# Fitting a nanobody to the strands and loops of YqfC

A phenylalanine sits at the end of a strand in YqfC, a sporulation protein from Clostridia. It borders a patch of isoleucines, flanked by loops carrying polar and charged side chains. This is the site our binder, a nanobody, is modelled against.

The target sequence: MEEKGERLKLSFGNMLEIPREILMDLPKITLIGDQQFIMENHRGIIEFTGNKVRIAAASGEVEVRGNGLVIRSIFSEEIVLEGKIGSVSFVG

The starting nanobody: QVQLQESGGGLVQAGGSLRLSCAASGSITNPLAMTWYRQAPGKQREWVATMYIDGKTDYASSVEGRFTLSRDNAKNTVYLQMNSLKPEDTAVYYCNLIGSTAAYWGQGTQVTVSS

Computed backbone of the complex, before any changes:
Amino acid sequence: MEEKGERLKLSFGNMLEIPREILMDLPKITLIGDQQFIMENHRGIIEFTGNKVRIAAASGEVEVRGNGLVIRSIFSEEIVLEGKIGSVSFVG
Amino acid sequence: QVQLQESGGGLVQAGGSLRLSCAASGSITNPLAMTWYRQAPGKQREWVATMYIDGKTDYASSVEGRFTLSRDNAKNTVYLQMNSLKPEDTAVYYCNLIGSTAAYWGQGTQVTVSS
Repeated sequence: MEEKGERLKLSFGNMLEIPREILMDLPKITLIGDQQFIMENHRGIIEFTGNKVRIAAASGEVEVRGNGLVIRSIFSEEIVLEGKIGSVSFVG
Repeated sequence: QVQLQESGGGLVQAGGSLRLSCAASGSITNPLAMTWYRQAPGKQREWVATMYIDGKTDYASSVEGRFTLSRDNAKNTVYLQMNSLKPEDTAVYYCNLIGSTAAYWGQGTQVTVSS
């Protein structure tokens, strides 16, 4: 029943494989130029203006800053933003 | 123009329950999600929960398991059922409608949880 005692230990032969559970929990962010932002594994929108979108993730927030930001679509599976994207930040 | 009205706040003892309502009126184009936030005195506004247009819900970890979203599409109303309330839940609760180009805010409703 102990699940948090398992950690990846680096060894010479297996040091770069990231466990699937960790990859499935991480936000997956795709940028198409500075025009489109796509985020999977989000935990909802915290704040939305035309200059800033704050999106919850499992381990913090993702903040998108820009100009003319709109939400093209939002579902539990993904968020799509469009606009002029200036920065994407992970905020802890 | 979209207008949002929160209701259902009040004073409640710890361990008690409240049900908040957020009713939307006016012309609503491209609604994507309806969201609850809260703000306690001296603190930043905190996301609480979101209901998406497809009916799925997400919750902040601090409220998951105690708060439940539901909706009545005929009334354009989203509800936040708050159970097992704690003094830390004391705040003004705001509802927010997220559309594709704009967000709309209600005026807020006070929730006070006494020990």

All structures and binding effects described here come from computation, not experiment. Residues are numbered sequentially along each chain, without an antibody scheme. Each candidate adds binder substitutions to the best design so far, called the reference.

## The region around the target's Ile74 and Phe75

The binder's Leu32, in CDR1, rests on target Ile71 and Ile74, while its Thr101, in CDR3, grazes target Phe48 and Val70. What does L32M/T101Q do? Predicted affinity is essentially unchanged. The candidate cannot be placed with confidence, so its contacts offer no explanation.

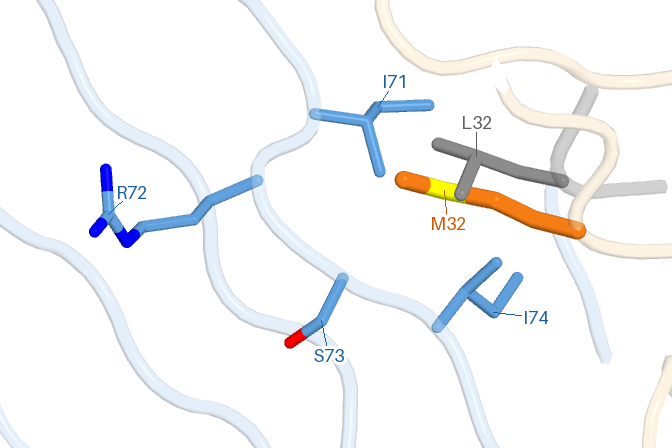
L32M beside target Ile71 and Ile74, with the old side chain gray, the new one orange and target residues blue. Throughout, dashed lines are the polar contacts of just the one model drawn; the description keeps to bonds found in a majority of the models.

In CDR2, the binder's Ile53 only brushes target Phe75. How does I53F compare? It is predicted to bind about as tightly as the reference. Its pose is uncertain, and nothing shows that the two aromatic rings meet.

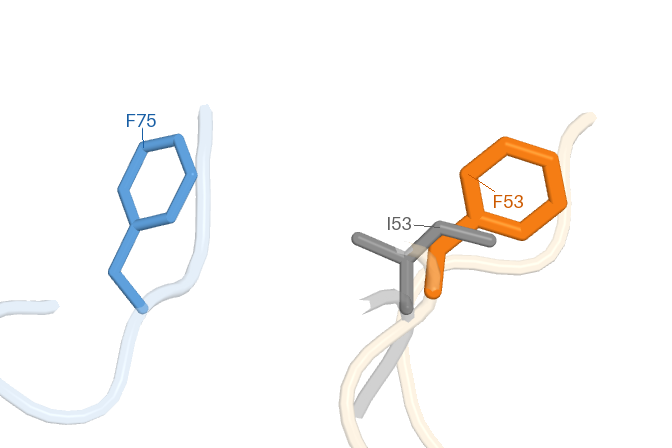
I53F near target Phe75.

The binder's Tyr52 lies against target His42, Ile74, Phe75 and Ser76. What happens with Y52W? This candidate is expected to be a weaker binder, and no reliable pose emerges. Tryptophan is also aromatic, but its larger ring system may fit poorly between the target's strand and loops.

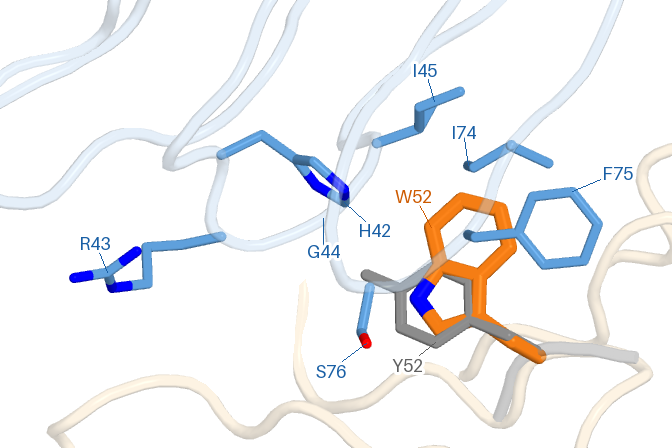
Y52W laid onto the reference pose, among target His42, Ile74, Phe75 and Ser76.

## CDR3 along the target's strands

The binder's Ile98 packs against target Ile45. What follows from I98V, which removes one carbon? The candidate is predicted to bind much more tightly and becomes the reference. Val98 touches both Ile45 and Ile74 of the target, and the binder's Asn96 gains a hydrogen bond to the backbone of target Ile45. The shorter side chain probably lets the loop settle closer while still covering a hydrophobic surface.

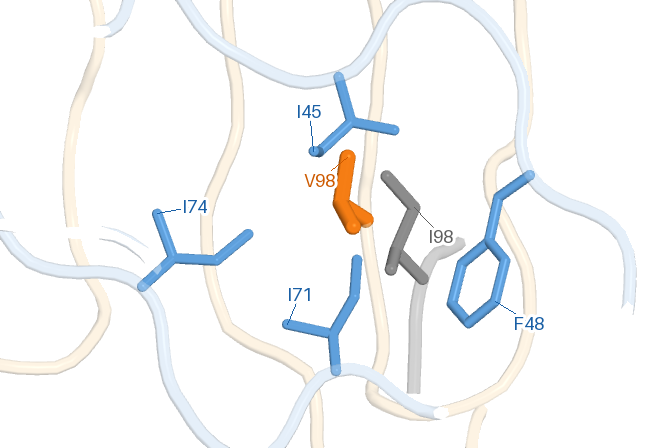
I98V among target Ile45, Phe48, Ile71 and Ile74.

Next door, the binder's Gly99 makes glancing contact with target Phe48 and Ile71. Does G99A change anything? Predicted affinity stays about level. Alanine touches the same residues just as lightly, and the backbone hydrogen bond between binder Ser100 and target Ile71 disappears, suggesting that this bond is dispensable.

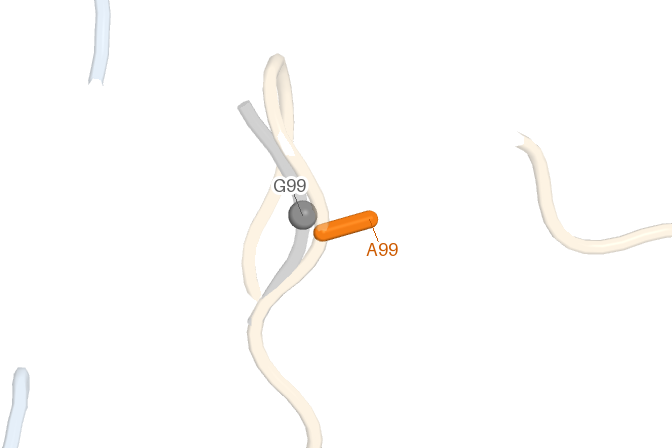
G99A, with no target residue close enough to be drawn.

In the reference, binder Ser100 still pairs its backbone with that of target Ile71. How does S100F fare? It is predicted to destabilize the complex greatly, and its pose is unresolved. Phenylalanine has the same backbone groups as serine, so the trouble may lie in accommodating a rigid ring beside the strand.

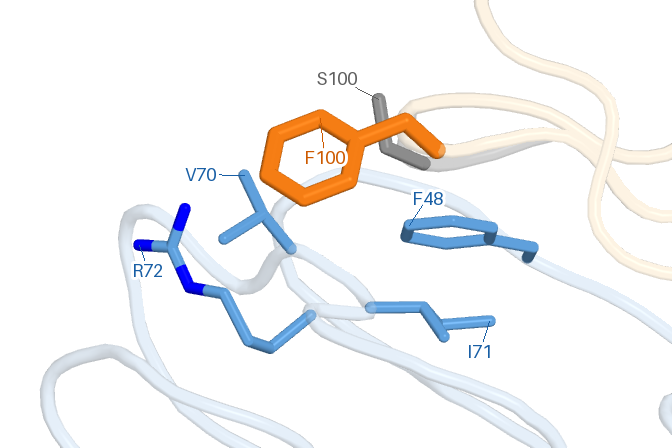
S100F laid onto the reference pose, near target Phe48, Val70 and Ile71.

The binder's Ala102 just reaches target Phe48. What about A102T? Predicted affinity is much lower. Threonine grazes Phe48 too, but the binder loses the Asn96 hydrogen bond to target Ile45, the Val98 contact with target Ile74 and the Lys56 contact with target Ser76. Branching close to the backbone may disturb how CDR3 sits.

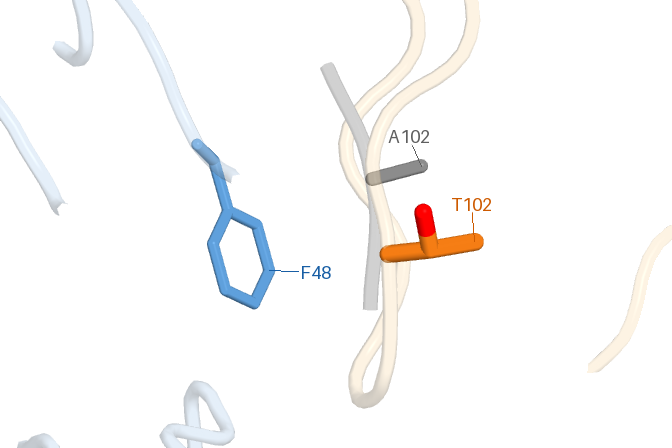
A102T beside target Phe48.

## CDR2 and its partners across the site

The binder's Asp58 hydrogen-bonds to target Ser76, and its Ile53 skims target Phe75. Where does I53F/D58S land? It is expected to be a comparable binder. Phe53 finds no lasting partner, Ser58 only brushes target Ser76, and binder Lys56 leaves that serine. In this combination, the hydrogen bond appears to be expendable.

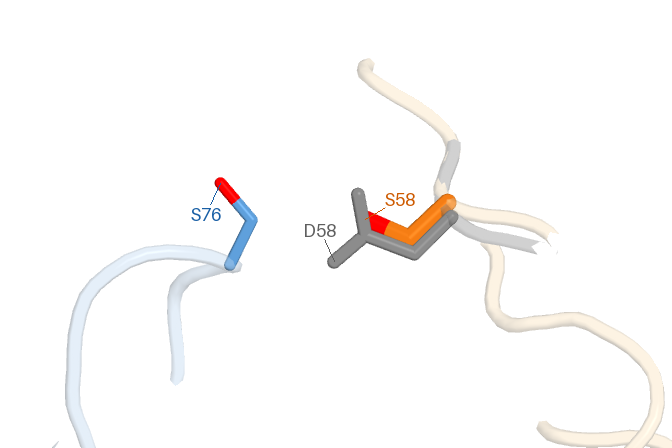
D58S beside target Ser76.

Binder Tyr52 spans target His42 and Ile74 through Ser76, while binder Ser100 bonds to the backbone of target Ile71. What comes of Y52D/S100G? The candidate is predicted to bind far more weakly. Asp52 retains only target Phe75, and Gly100 merely grazes target Phe48. The pose shifts, taking CDR1 off target Ile74 and bringing binder Tyr37 against target His42 and Gly44. Lost aromatic packing and a more flexible CDR3 could both contribute.

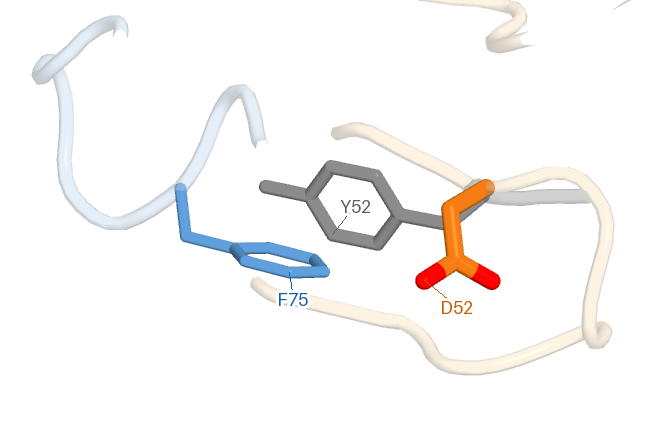
Y52D beside target Phe75, with the old binder laid onto the new pose.

Binder Leu32 covers target Ile71 and Ile74, and binder Asp54 leans on target Phe75. What is the effect of L32Y/D54L? Predicted affinity is far lower, with no dependable pose. Tyrosine might crowd the isoleucines, or the CDR2 turn might need a polar residue, but the two substitutions cannot be separated.

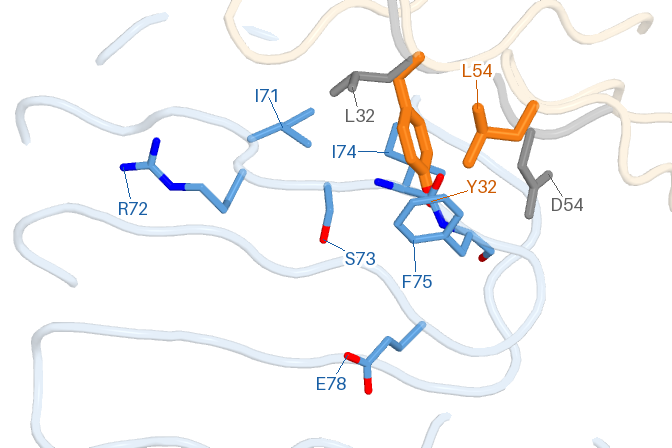
L32Y/D54L laid onto the reference pose, near target Ile71, Ile74 and Phe75.

The binder's Tyr52 and Val98 both touch target Ile74, with Tyr52 extending to target Phe75 and Val98 to target Ile45. How does Y52S/V98G behave? It is expected to be a much weaker binder and has no well-defined placement. Both substitutions remove nonpolar surface, which plausibly leaves the target's hydrophobic patch uncovered.

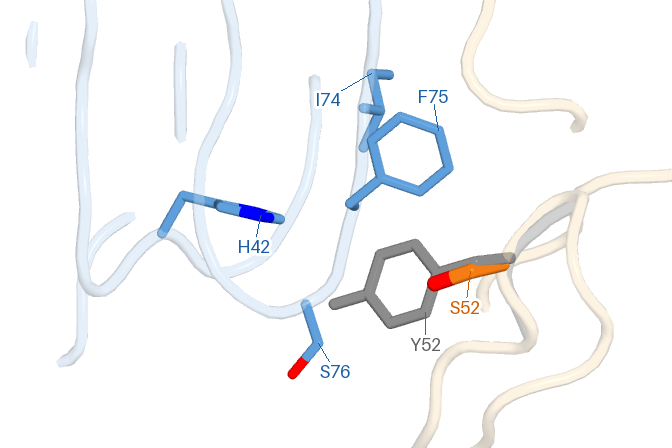
Y52S laid onto the reference pose, near target His42, Ile74, Phe75 and Ser76.

The binder's Ala103 lightly touches target Ile45 and Phe48, and its Asp58 bonds to target Ser76. What does D58S/A103Y bring? The pair is predicted to destabilize the complex. Tyr103 packs against target Ile46, Glu47 and Phe48, but binder Tyr37 loses target Ile46. Ser58 only skims target Ser76, which binder Lys56 no longer touches. Since D58S was tolerated alongside I53F, the bulky tyrosine is the likelier cause, though it is not tested alone.

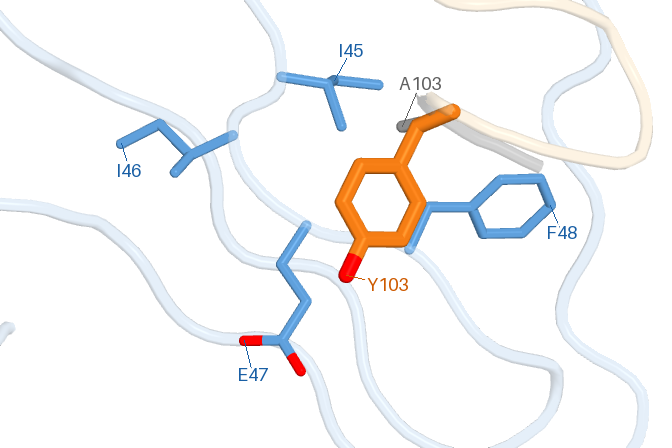
A103Y against target Ile45, Ile46, Glu47 and Phe48.

What if binder Asp58, the hydrogen-bond partner of target Ser76, trades its carboxylate for an amide in D58N? Predicted affinity is much lower. Asn58 touches Ser76 without bonding to it, binder Lys56 loses that serine, and binder Val98 loses target Ile74. Serine also gave up the bond and the charge at little apparent cost, so the local contacts do not explain this drop.

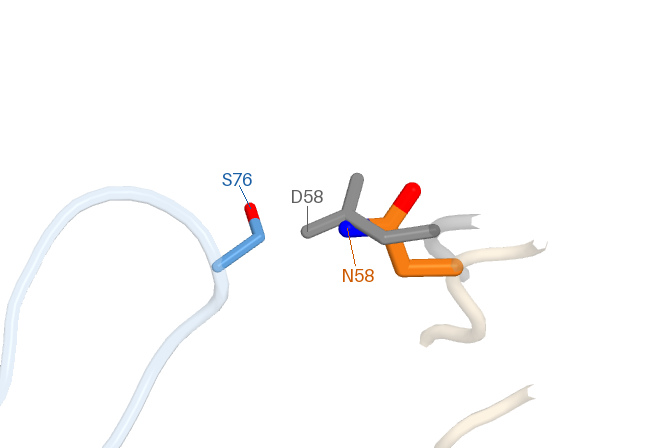
D58N beside target Ser76.

## The Ile45 backbone and the surrounding interface

At the base of CDR3, the binder's Asn96 hydrogen-bonds to the backbone of target Ile45. What does N96K do here? The candidate is predicted to bind much more weakly, and its position on the target is uncertain. A long, charged lysine probably cannot reproduce the close fit of a short amide.

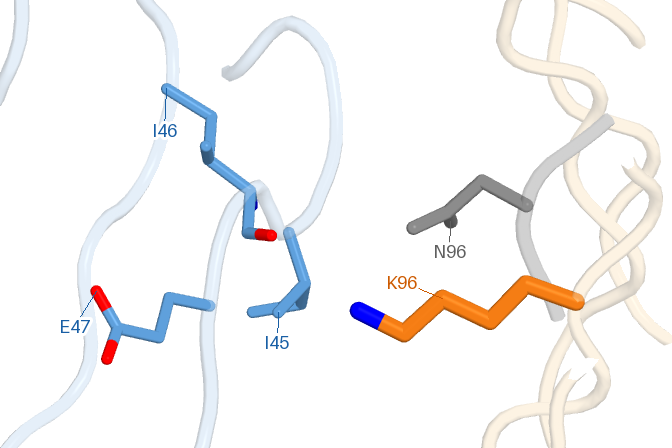
N96K near target Ile45, Ile46 and Glu47.

Binder Ile53 grazes target Phe75, and binder Ala103 grazes target Ile45 and Phe48. How does I53S/A103L perform? Predicted affinity is higher, and this candidate becomes the reference. Ser53 remains at the fringe, while Leu103 packs along target Ile45, Ile46, Glu47 and Phe48. Binder Tyr37 also gains a hydrogen bond to the backbone of target Ile45. Leucine plausibly fills space that alanine left open, although neither substitution is tested by itself.

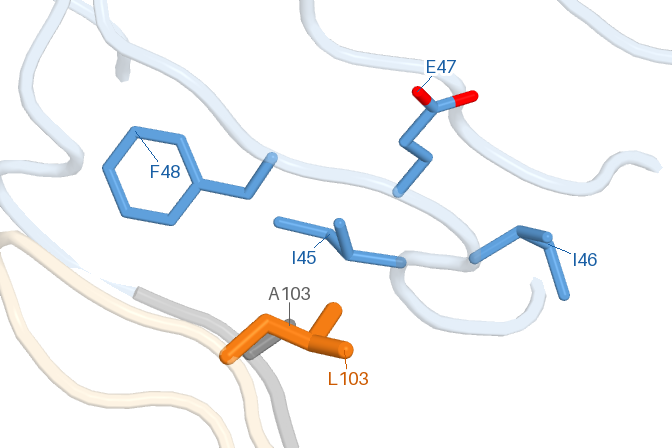
A103L against target Ile45, Ile46, Glu47 and Phe48.

The binder's Lys56 forms a salt bridge with target Glu77, near where its Tyr52 meets target His42 and Ile74 through Ser76. What results from Y52R/K56L? The candidate is expected to be a far weaker binder, with no trustworthy pose. Leucine cannot form a salt bridge, and arginine puts charge near hydrophobic residues. Either could be responsible.

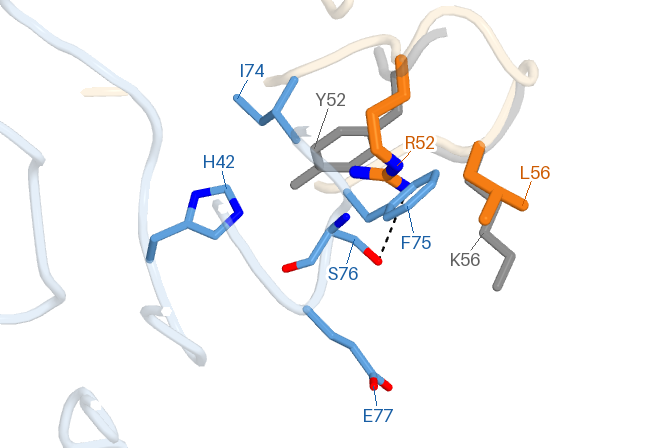
Y52R/K56L laid onto the reference pose, near target His42, Ile74, Phe75, Ser76 and Glu77.

Binder Asn96 still holds the backbone of target Ile45. What happens with an aromatic side chain, in N96W? The substitution is predicted to destabilize the complex severely. Trp96 loses the hydrogen bond and only brushes target Ile46. Binder Tyr37 loses its hold on target Arg43 and Ile46, and binder Ala33 leaves target Ile74. Together with the lysine result, this suggests a tight space suited to a small polar group.

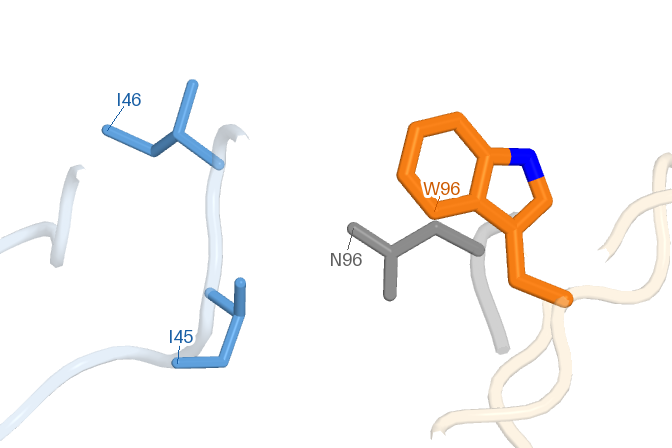
N96W near target Ile45 and Ile46.

Binder Asp54 rests on target Phe75, and binder Ser100 pairs with the backbone of target Ile71. How does D54E/S100L compare? Predicted affinity hardly moves, and the reference stays. Glu54 keeps the Phe75 contact, while Leu100 gives up the backbone bond and skims target Phe48. Binder Ala33 loses target Ile74, and binder Tyr37 loses its bond to target Ile45. Leucine seems easier to accommodate here than phenylalanine, perhaps because it is smaller and more flexible.

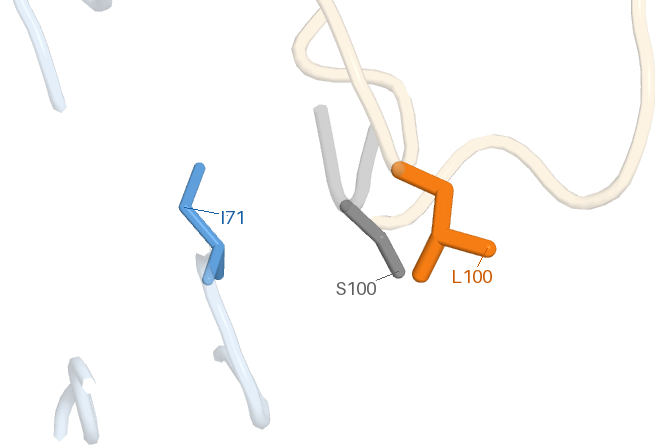
S100L near target Ile71.

## What the target wants

The best design carries I53S/I98V/A103L. It is predicted to bind much more tightly than the starting nanobody, with a confidently modelled interface.

Its sequence: QVQLQESGGGLVQAGGSLRLSCAASGSITNPLAMTWYRQAPGKQREWVATMYSDGKTDYASSVEGRFTLSRDNAKNTVYLQMNSLKPEDTAVYYCNLVGSTALYWGQGTQVTVSS

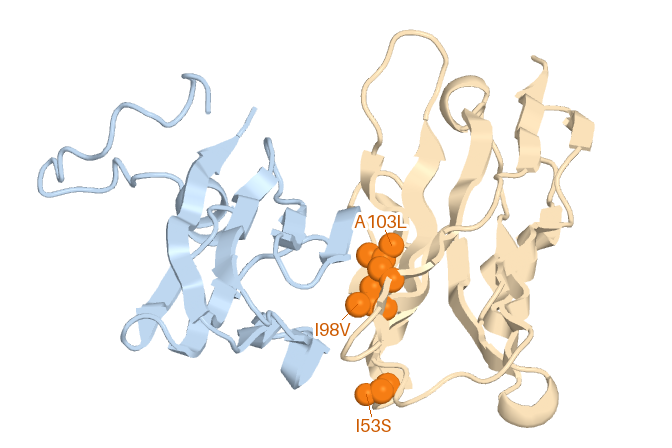
The final complex, with the target pale blue, the binder pale orange and side chains that differ from the start as orange spheres.

The predictions favor closely fitting hydrophobic side chains over the target's isoleucines. The clearest case is valine at binder position 98, which bridges target Ile45 and Ile74. Leucine at 103, introduced together with serine at 53, covers target Ile45 through Phe48. Binder Leu32 rests on target Ile71 and Ile74, and binder Tyr52 spans target His42 and Ile74 through Ser76. Every candidate that replaces this tyrosine has lower predicted affinity.

The target also offers backbone hydrogen bonds from Arg43 to Ile46, met by the binder's Asn96 and its framework residues Tyr37 and Trp105. Around target Ser76 and Glu77, the predictions favor keeping binder Asp58 and Lys56, although the salt bridge is never tested alone. Binder positions 53 and 99 look more forgiving.

The substitutions to avoid, on these predictions, are lysine or tryptophan at binder position 96, tryptophan at 52, phenylalanine at 100, threonine at 102, asparagine at 58 and probably tyrosine at 103. Added bulk appears to help only where it leaves the neighboring contacts in place.